Client: The target is a YlbF family regulator from Clostridiaceae: MSIGRQVVQQIINTREFMELKDAQRNLNNYPKIKQEVEVFQKKQNEIMSKSSSPQEAEQKLRSLTNEFRNLSQYPEVQKMIKAGERFNKMMQNIYKEINEGLASYLKG

The starting nanobody, numbered sequentially along its chain, is: DVQLVESGGGLVQPGGSLRLSCAASESFLFFNAMAWYRQGPGEQRELVAVIAGSGITIYADSVKGRFTISRDNAKNMVYLLMSNLRPEDTAVYYCNRVSGTPWGQGTQVTVSS

In silico complex, binder last:
Amino acid sequence: MSIGRQVVQQIINTREFMELKDAQRNLNNYPKIKQEVEVFQKKQNEIMSKSSSPQEAEQKLRSLTNEFRNLSQYPEVQKMIKAGERFNKMMQNIYKEINEGLASYLKG
Amino acid sequence: DVQLVESGGGLVQPGGSLRLSCAASESFLFFNAMAWYRQGPGEQRELVAVIAGSGITIYADSVKGRFTISRDNAKNMVYLLMSNLRPEDTAVYYCNRVSGTPWGQGTQVTVSS
Repeated sequence: MSIGRQVVQQIINTREFMELKDAQRNLNNYPKIKQEVEVFQKKQNEIMSKSSSPQEAEQKLRSLTNEFRNLSQYPEVQKMIKAGERFNKMMQNIYKEINEGLASYLKG
Repeated sequence: DVQLVESGGGLVQPGGSLRLSCAASESFLFFNAMAWYRQGPGEQRELVAVIAGSGITIYADSVKGRFTISRDNAKNMVYLLMSNLRPEDTAVYYCNRVSGTPWGQGTQVTVSS
């Protein structure tokens, strides 16, 4: 098993990863909200891919964001966002520990 | 409401580089497109670059090839890496979500010899 796969095995057993996975599963219990998230993301990407200028994209993105302005207010969406933040913070700490540890050995 | 804090501006010579940072007070960046804008002396605020939640980017023609917008959702940060700076890039730079108010205070970039 490669070093990278060993790291993945450790990460998937963290509380942070389990909470992220649970938040994603929880969204499955709210199919209308899940659909809103998916539609928003799809439309945003279409605007970015099809627009010929940043001004065109910004105008269309503004209208899209106003149409979906309540999306981030759903508790289920907030749970996803918070779980993602906690997971990403854990990953940043892991990267920091690796970098500091390697730097320590390179001094010796 | 979300607070946005721009930083990283300064005085730089033509041809130089700067990296601007934008910190958001909430984790709203996961879904939202973000943008950098700039306002030069006596000018209207103009759009510089847009980045979608997915990471897809679009640039104004005046900065294409010289500026790179990026995001770090884990830190709630948006960045603008500016290279090969020119005197006409002198402006106060603002970040915001595309639908967004309020604006931050901005960060001043001055390109002068």

Consultant: Every structure and outcome we discuss is predicted by computer rather than measured.

Client: The first candidate swaps F to V at position 31 and A to L at position 33, both in CDR1. How does it fare?

Consultant: Computed binding goes down sharply. In the starting design, the binder's F31 lies against the target's V37, F40, Q41, V77 and I81, with its backbone hydrogen-bonded to Q44, while A33 touches target L61. The candidate has no reliable pose. Valine may underfill a largely hydrophobic patch, or leucine may crowd its neighbours, but the effects cannot be separated. The starting design remains the incumbent.

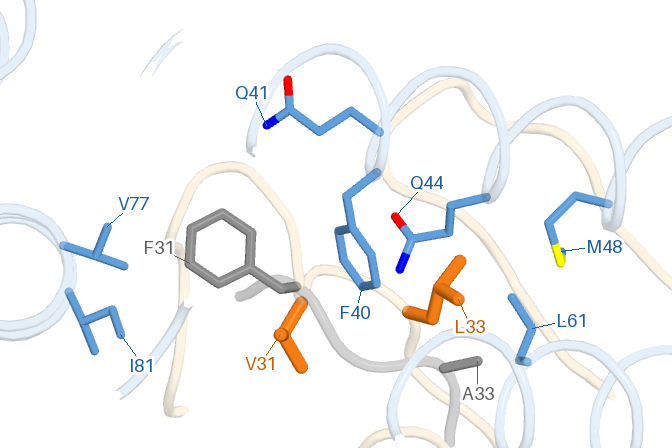
F to V at position 31 and A to L at position 33 near target F40, L61 and I81, with old side chains gray, new ones orange and target residues blue. These views use one predicted model apiece and draw its polar contacts as dashes; the text counts only contacts that most of the models share.

Client: What about S to Q at position 99, in CDR3?

Consultant: Computed binding holds steady. The serine rests on target T65. Glutamine keeps that contact and adds a backbone hydrogen bond to target R62, while the binder's framework Y37 settles against target E58. These additions bring no clear benefit, so serine stays.

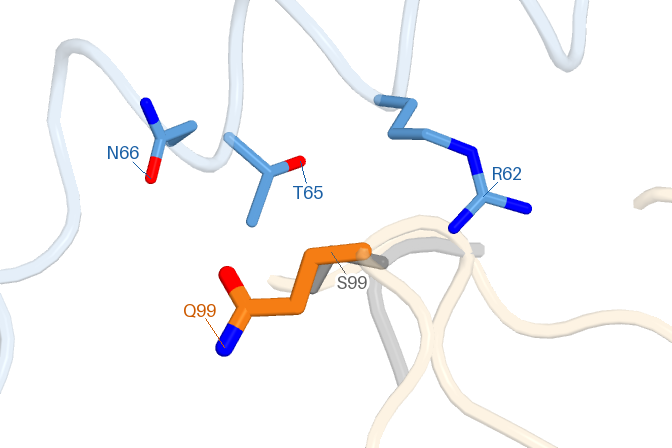
S to Q at position 99, beside target R62, T65 and N66.

Client: And S to N at position 99?

Consultant: Again computed binding is essentially unchanged. Asparagine leans on target R62 instead of T65. These polar side chains seem interchangeable here, and the incumbent stands.

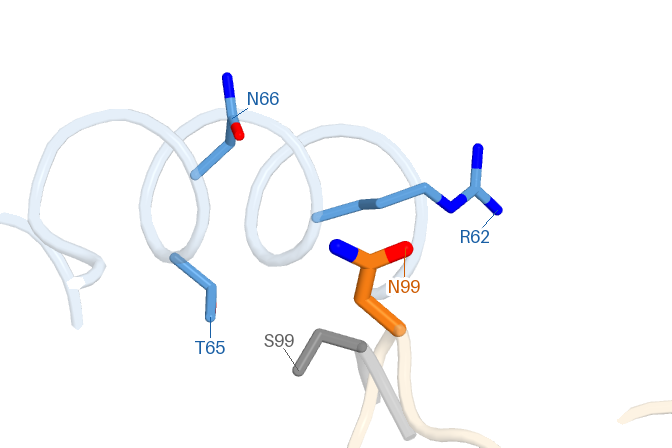
S to N at position 99, with target R62, T65 and N66.

Client: What happens with A to H at position 33?

Consultant: There is a steep drop in computed binding. Alanine's methyl group sits against target L61, whereas the histidine candidate cannot be placed with confidence. Both candidates that enlarge this residue fare badly, which suggests a tight space. We keep alanine.

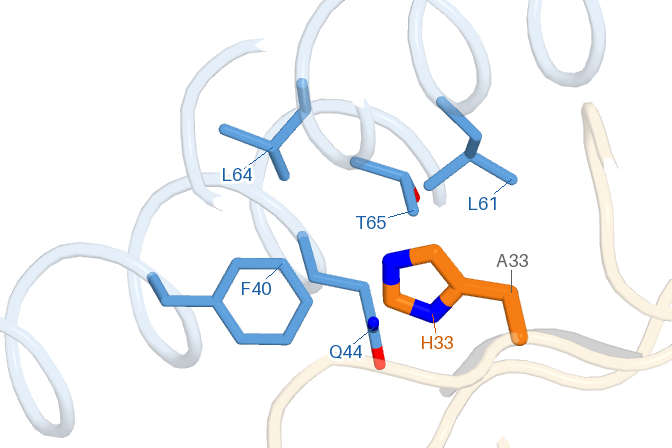
A to H at position 33, laid onto the earlier design's pose near target F40, L61 and T65.

Client: Next is S to V at position 54, in CDR2.

Consultant: Computed binding goes down, and the swap is dropped. Serine hydrogen-bonds to target N45, and with valine no dependable pose emerges. Valine lacks the hydroxyl and adds branched, nonpolar bulk, either of which could be unwelcome beside a polar amide.

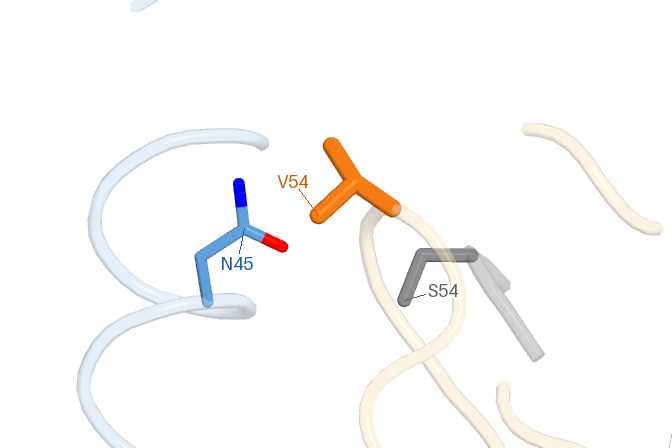
S to V at position 54, next to target N45.

Client: How does S to N at position 27, in CDR1, compare?

Consultant: It leaves computed binding about where it was. Serine touches target E85 and hydrogen-bonds to it; asparagine lies against target I81 instead, and binder Y37 gains packing on target E58. The serine's bond looks dispensable, but there is no reason to change the incumbent.

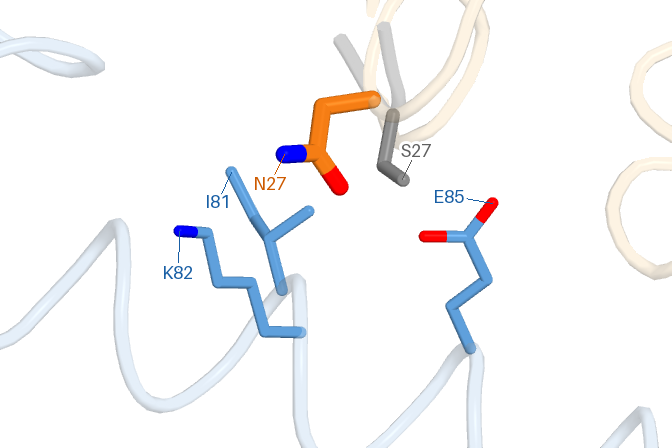
S to N at position 27, near target I81, K82 and E85.

Client: And S to T at position 27?

Consultant: Computed binding stays level. Threonine retains a hydroxyl, yet it loses the bond to target E85 and only grazes that residue and I81. Binder Y37 again meets target E58. Position 27 appears to carry little of the load, and serine remains.

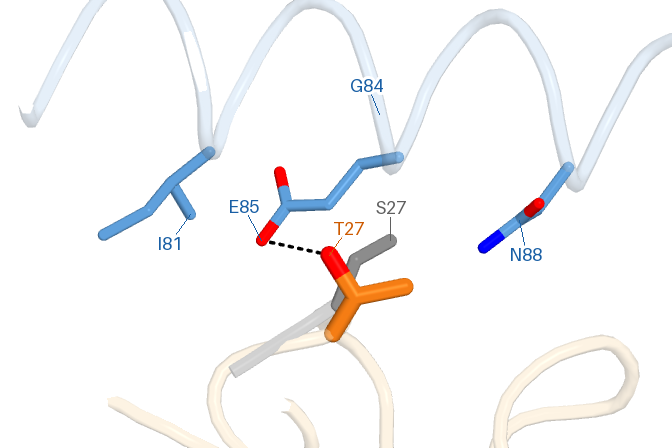
S to T at position 27 near target I81 and E85, with the old binder laid onto the new pose.

Client: What does S to G at position 99 do?

Consultant: Computed binding goes up. Where serine rested on target T65, glycine merely brushes R62 and T65. The gains are elsewhere: binder V98 forms a backbone hydrogen bond to T65, A33 reaches target Q44, and Y37 packs against target E58. Glycine allows backbone shapes that serine, glutamine and asparagine adopt less easily, so it may let CDR3 seat better. This candidate becomes the incumbent.

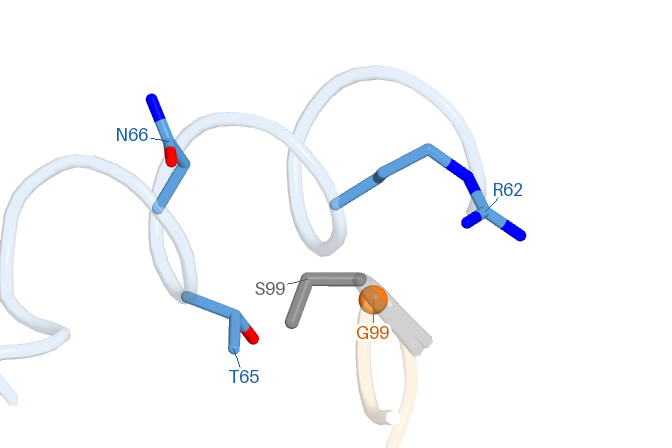
S to G at position 99, alongside target R62, T65 and N66.

Client: Now a pair in CDR1: S to N at position 27 and F to E at position 28.

Consultant: Together they make no real difference to computed binding. Position 27 trades its packing and backbone bond with target E85 for a faint touch on K82. Binder F28 only skims target S72 and I81, and glutamate finds no lasting partner. Binder F30 gains target I81, while A33 loses Q44. Both swapped positions seem peripheral in this incumbent, which we keep.

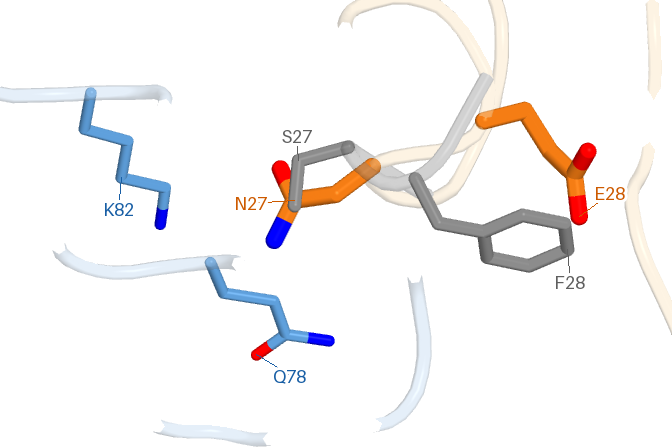
S to N at position 27 and F to E at position 28 near target Q78 and K82, with the old binder laid onto the new pose.

Client: What about N to E at position 32, also in CDR1?

Consultant: Down goes computed binding, so the incumbent stays. Asparagine lightly touches target F40 and Q44. Glutamate retains only the faint Q44 contact, and binder A33 loses its packing on Q44. A plausible cause is the cost of putting an unpaired charge near a hydrophobic ring.

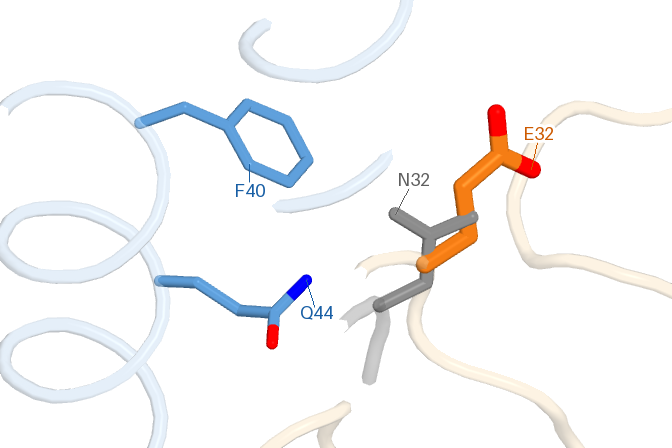
N to E at position 32, beside target F40 and Q44.

Client: And N to W at position 32?

Consultant: This swap sends computed binding up. Where asparagine hardly reached the target, tryptophan presses against its F40, T65 and S72, and binder F31 gains target L71. The broad indole ring probably covers surface that neither asparagine nor glutamate can fill. That seems to outweigh binder S27 losing its packing on E85, and A33 on Q44. W32 joins G99 in the new incumbent.

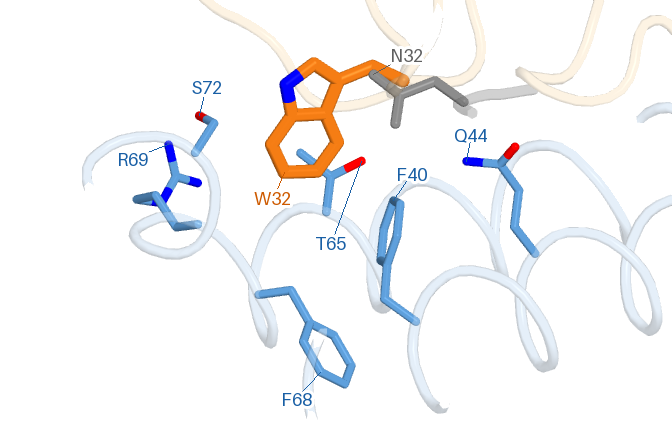
N to W at position 32, among target F40, T65, F68, R69 and S72.

Client: How about I to V at position 56, in CDR2?

Consultant: Computed binding shows little change, and isoleucine stays. Both side chains rest on target M48, so the shorter one appears sufficient. Binder S27 gains a hydrogen bond to target E85, while S54 loses its bond to N45. That loss being tolerated suggests the earlier trouble with valine at 54 involves more than a missing bond.

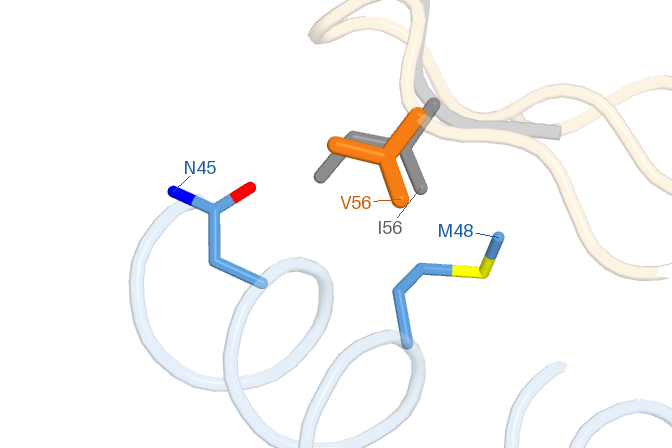
I to V at position 56, with target N45 and M48.

Client: What comes of F to I at position 28?

Consultant: Computed binding goes neither up nor down appreciably. In this incumbent, binder F28 lies against target S72, and isoleucine does likewise, so the contact does not seem to need a ring. Binder S27 picks up packing and a hydrogen bond with target E85, to no clear advantage. The swap is not kept.

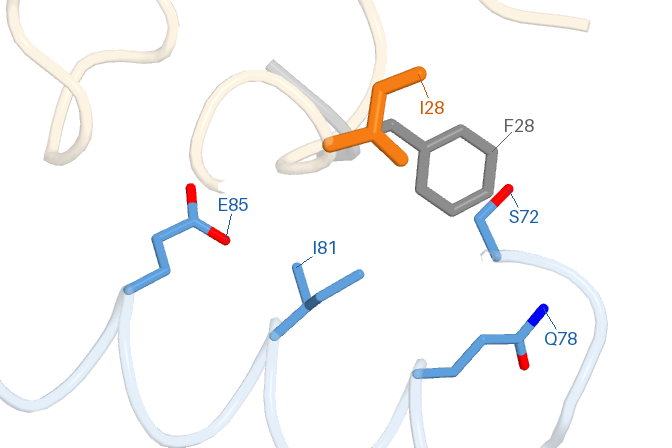
F to I at position 28, near target S72, Q78, I81 and E85.

Client: Consider F to S at position 30, in CDR1, with I to T at position 58, in CDR2.

Consultant: With this pair, computed binding goes up. Binder F30 lay against target I81 and E85; serine keeps the E85 contact and hydrogen-bonds to it, a hydroxyl being a natural partner for a carboxylate. Threonine at 58 sits on target M48 and P54 just as isoleucine did, and binder F28 gains target K82. The new bond is a tempting explanation, but neither swap appears alone, so neither can take the credit. Both enter the incumbent.

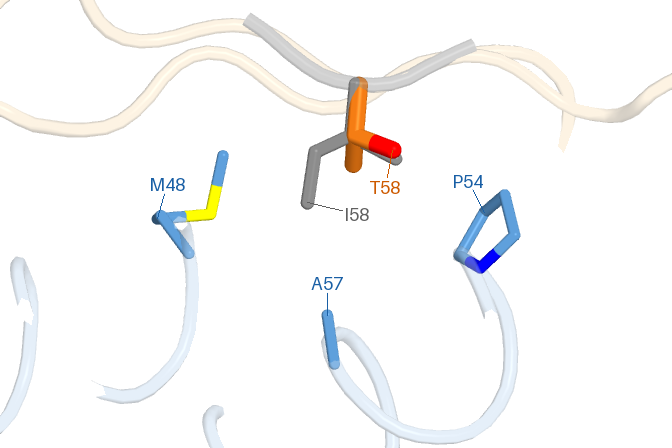
I to T at position 58, beside target M48, P54 and A57.

Client: What about F to L at position 31 with A to S at position 52, in CDR2?

Consultant: The result is a draw in computed binding. Leucine preserves phenylalanine's contacts with target F40, L71 and I81 and the backbone bond to Q44, exchanging V77 for S72. Serine at 52 rests on target Q44 and M48, as alanine does. Binder S30 loses its packing on E85, and W32 on S72. The incumbent holds.

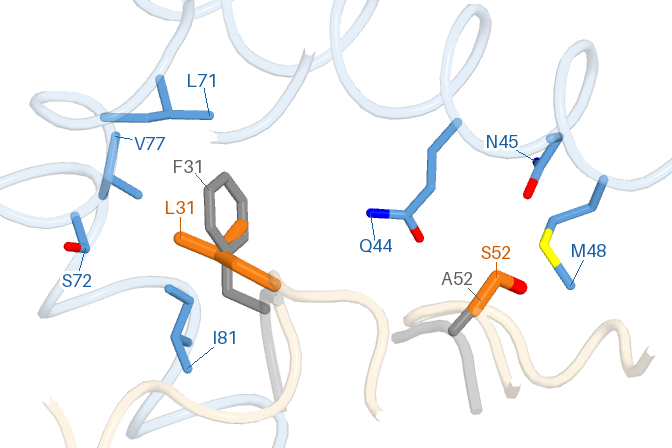
F to L at position 31 and A to S at position 52, with target Q44, M48, L71 and I81.

Client: And F to L at position 31 by itself?

Consultant: Computed binding is flat here too. Leucine again takes up target S72 in place of V77, while binder W32 gives up S72. A sizeable aliphatic side chain can apparently serve this hydrophobic patch as well as a ring. Valine remains an open question, since it only appears with a second swap. F31 stays.

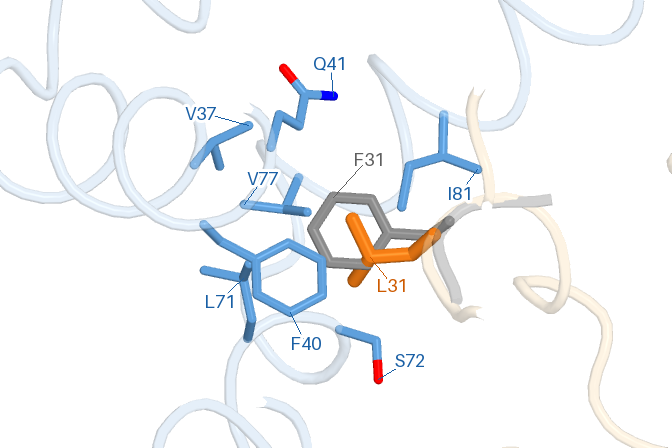
F to L at position 31, surrounded by target F40, L71, S72, V77 and I81.

Client: And A to S at position 52 by itself?

Consultant: No meaningful shift in computed binding follows. Either small residue fits against target Q44 and M48, and the hydroxyl gains no hydrogen bond to the target. Alanine is retained.

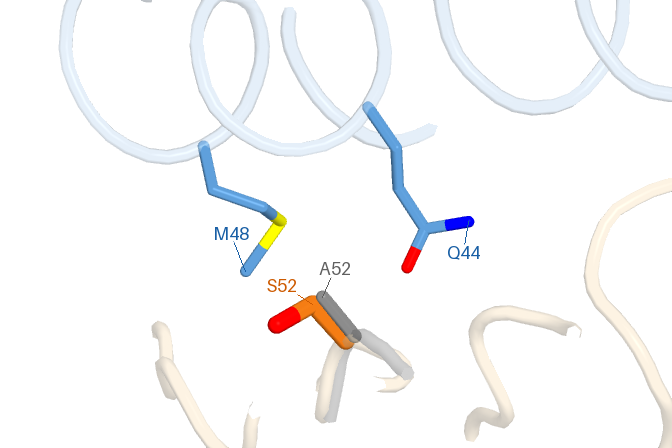
A to S at position 52, next to target Q44 and M48.

Client: What does I to E at position 56 give?

Consultant: Much the same computed binding. Isoleucine touches target N45 and M48; glutamate keeps only M48, probably through its nonpolar stem. Binder S54 loses its bond to N45. In CDR3, binder G99 gains a backbone hydrogen bond to target R69, but binder R97 comes near that same positive charge. These changes may offset one another, and the incumbent is unchanged.

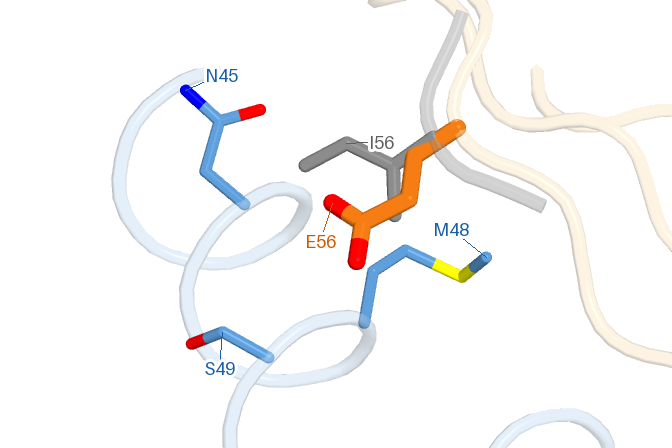
I to E at position 56, near target N45, M48 and S49.

Client: Which design comes out best overall?

Consultant: The incumbent carrying S to G at position 99, N to W at position 32, F to S at position 30 and I to T at position 58. Its computed binding is far above the starting design's, and its interface is predicted with confidence. The sequence is: DVQLVESGGGLVQPGGSLRLSCAASESFLSFWAMAWYRQGPGEQRELVAVIAGSGITTYADSVKGRFTISRDNAKNMVYLLMSNLRPEDTAVYYCNRVGGTPWGQGTQVTVSS

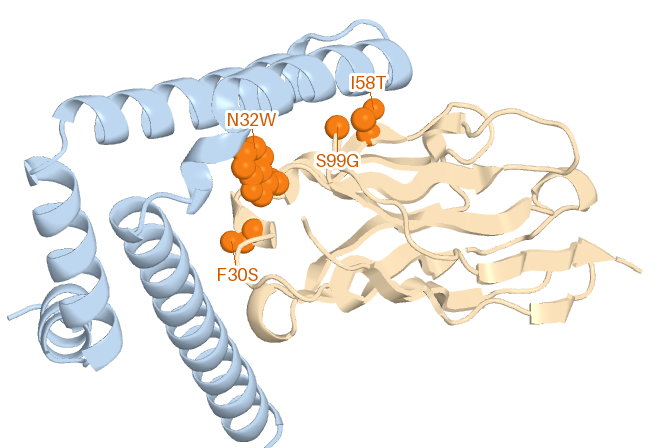
The whole final complex, with the target pale blue, the binder pale orange and side chains that differ from the start as orange spheres.

Client: So what does this target want from a binder?

Consultant: The predictions favor broad hydrophobic coverage of its helical surface by CDR1. Binder position 31 suits phenylalanine or leucine against target F40, L71 and I81. Position 32 favors tryptophan, which in the final model spans target F40, T65, R69 and S72 and hydrogen-bonds to S72. Beside these, position 33 is best left as alanine against target L61.

In CDR2, the favored pattern covers target M48 with binder V50, a small residue at 52, and positions 56 and 58, while G53's backbone bonds to target Q44 and S54 to N45. Serine at 30, bonded to target E85, and threonine at 58 are supported only as a pair. In CDR3, glycine is preferred at 99, next to V98, which lies on target E58, L61 and R62. Framework Y37 and L47 also meet E58, though neither they nor V98 are varied here.

Binder positions 27, 28 and 56 tolerate the swaps tried without gaining from them, and an extra hydrogen bond does not by itself raise computed binding. The predictions argue against bulk at 33, glutamate at 32 and valine at 54.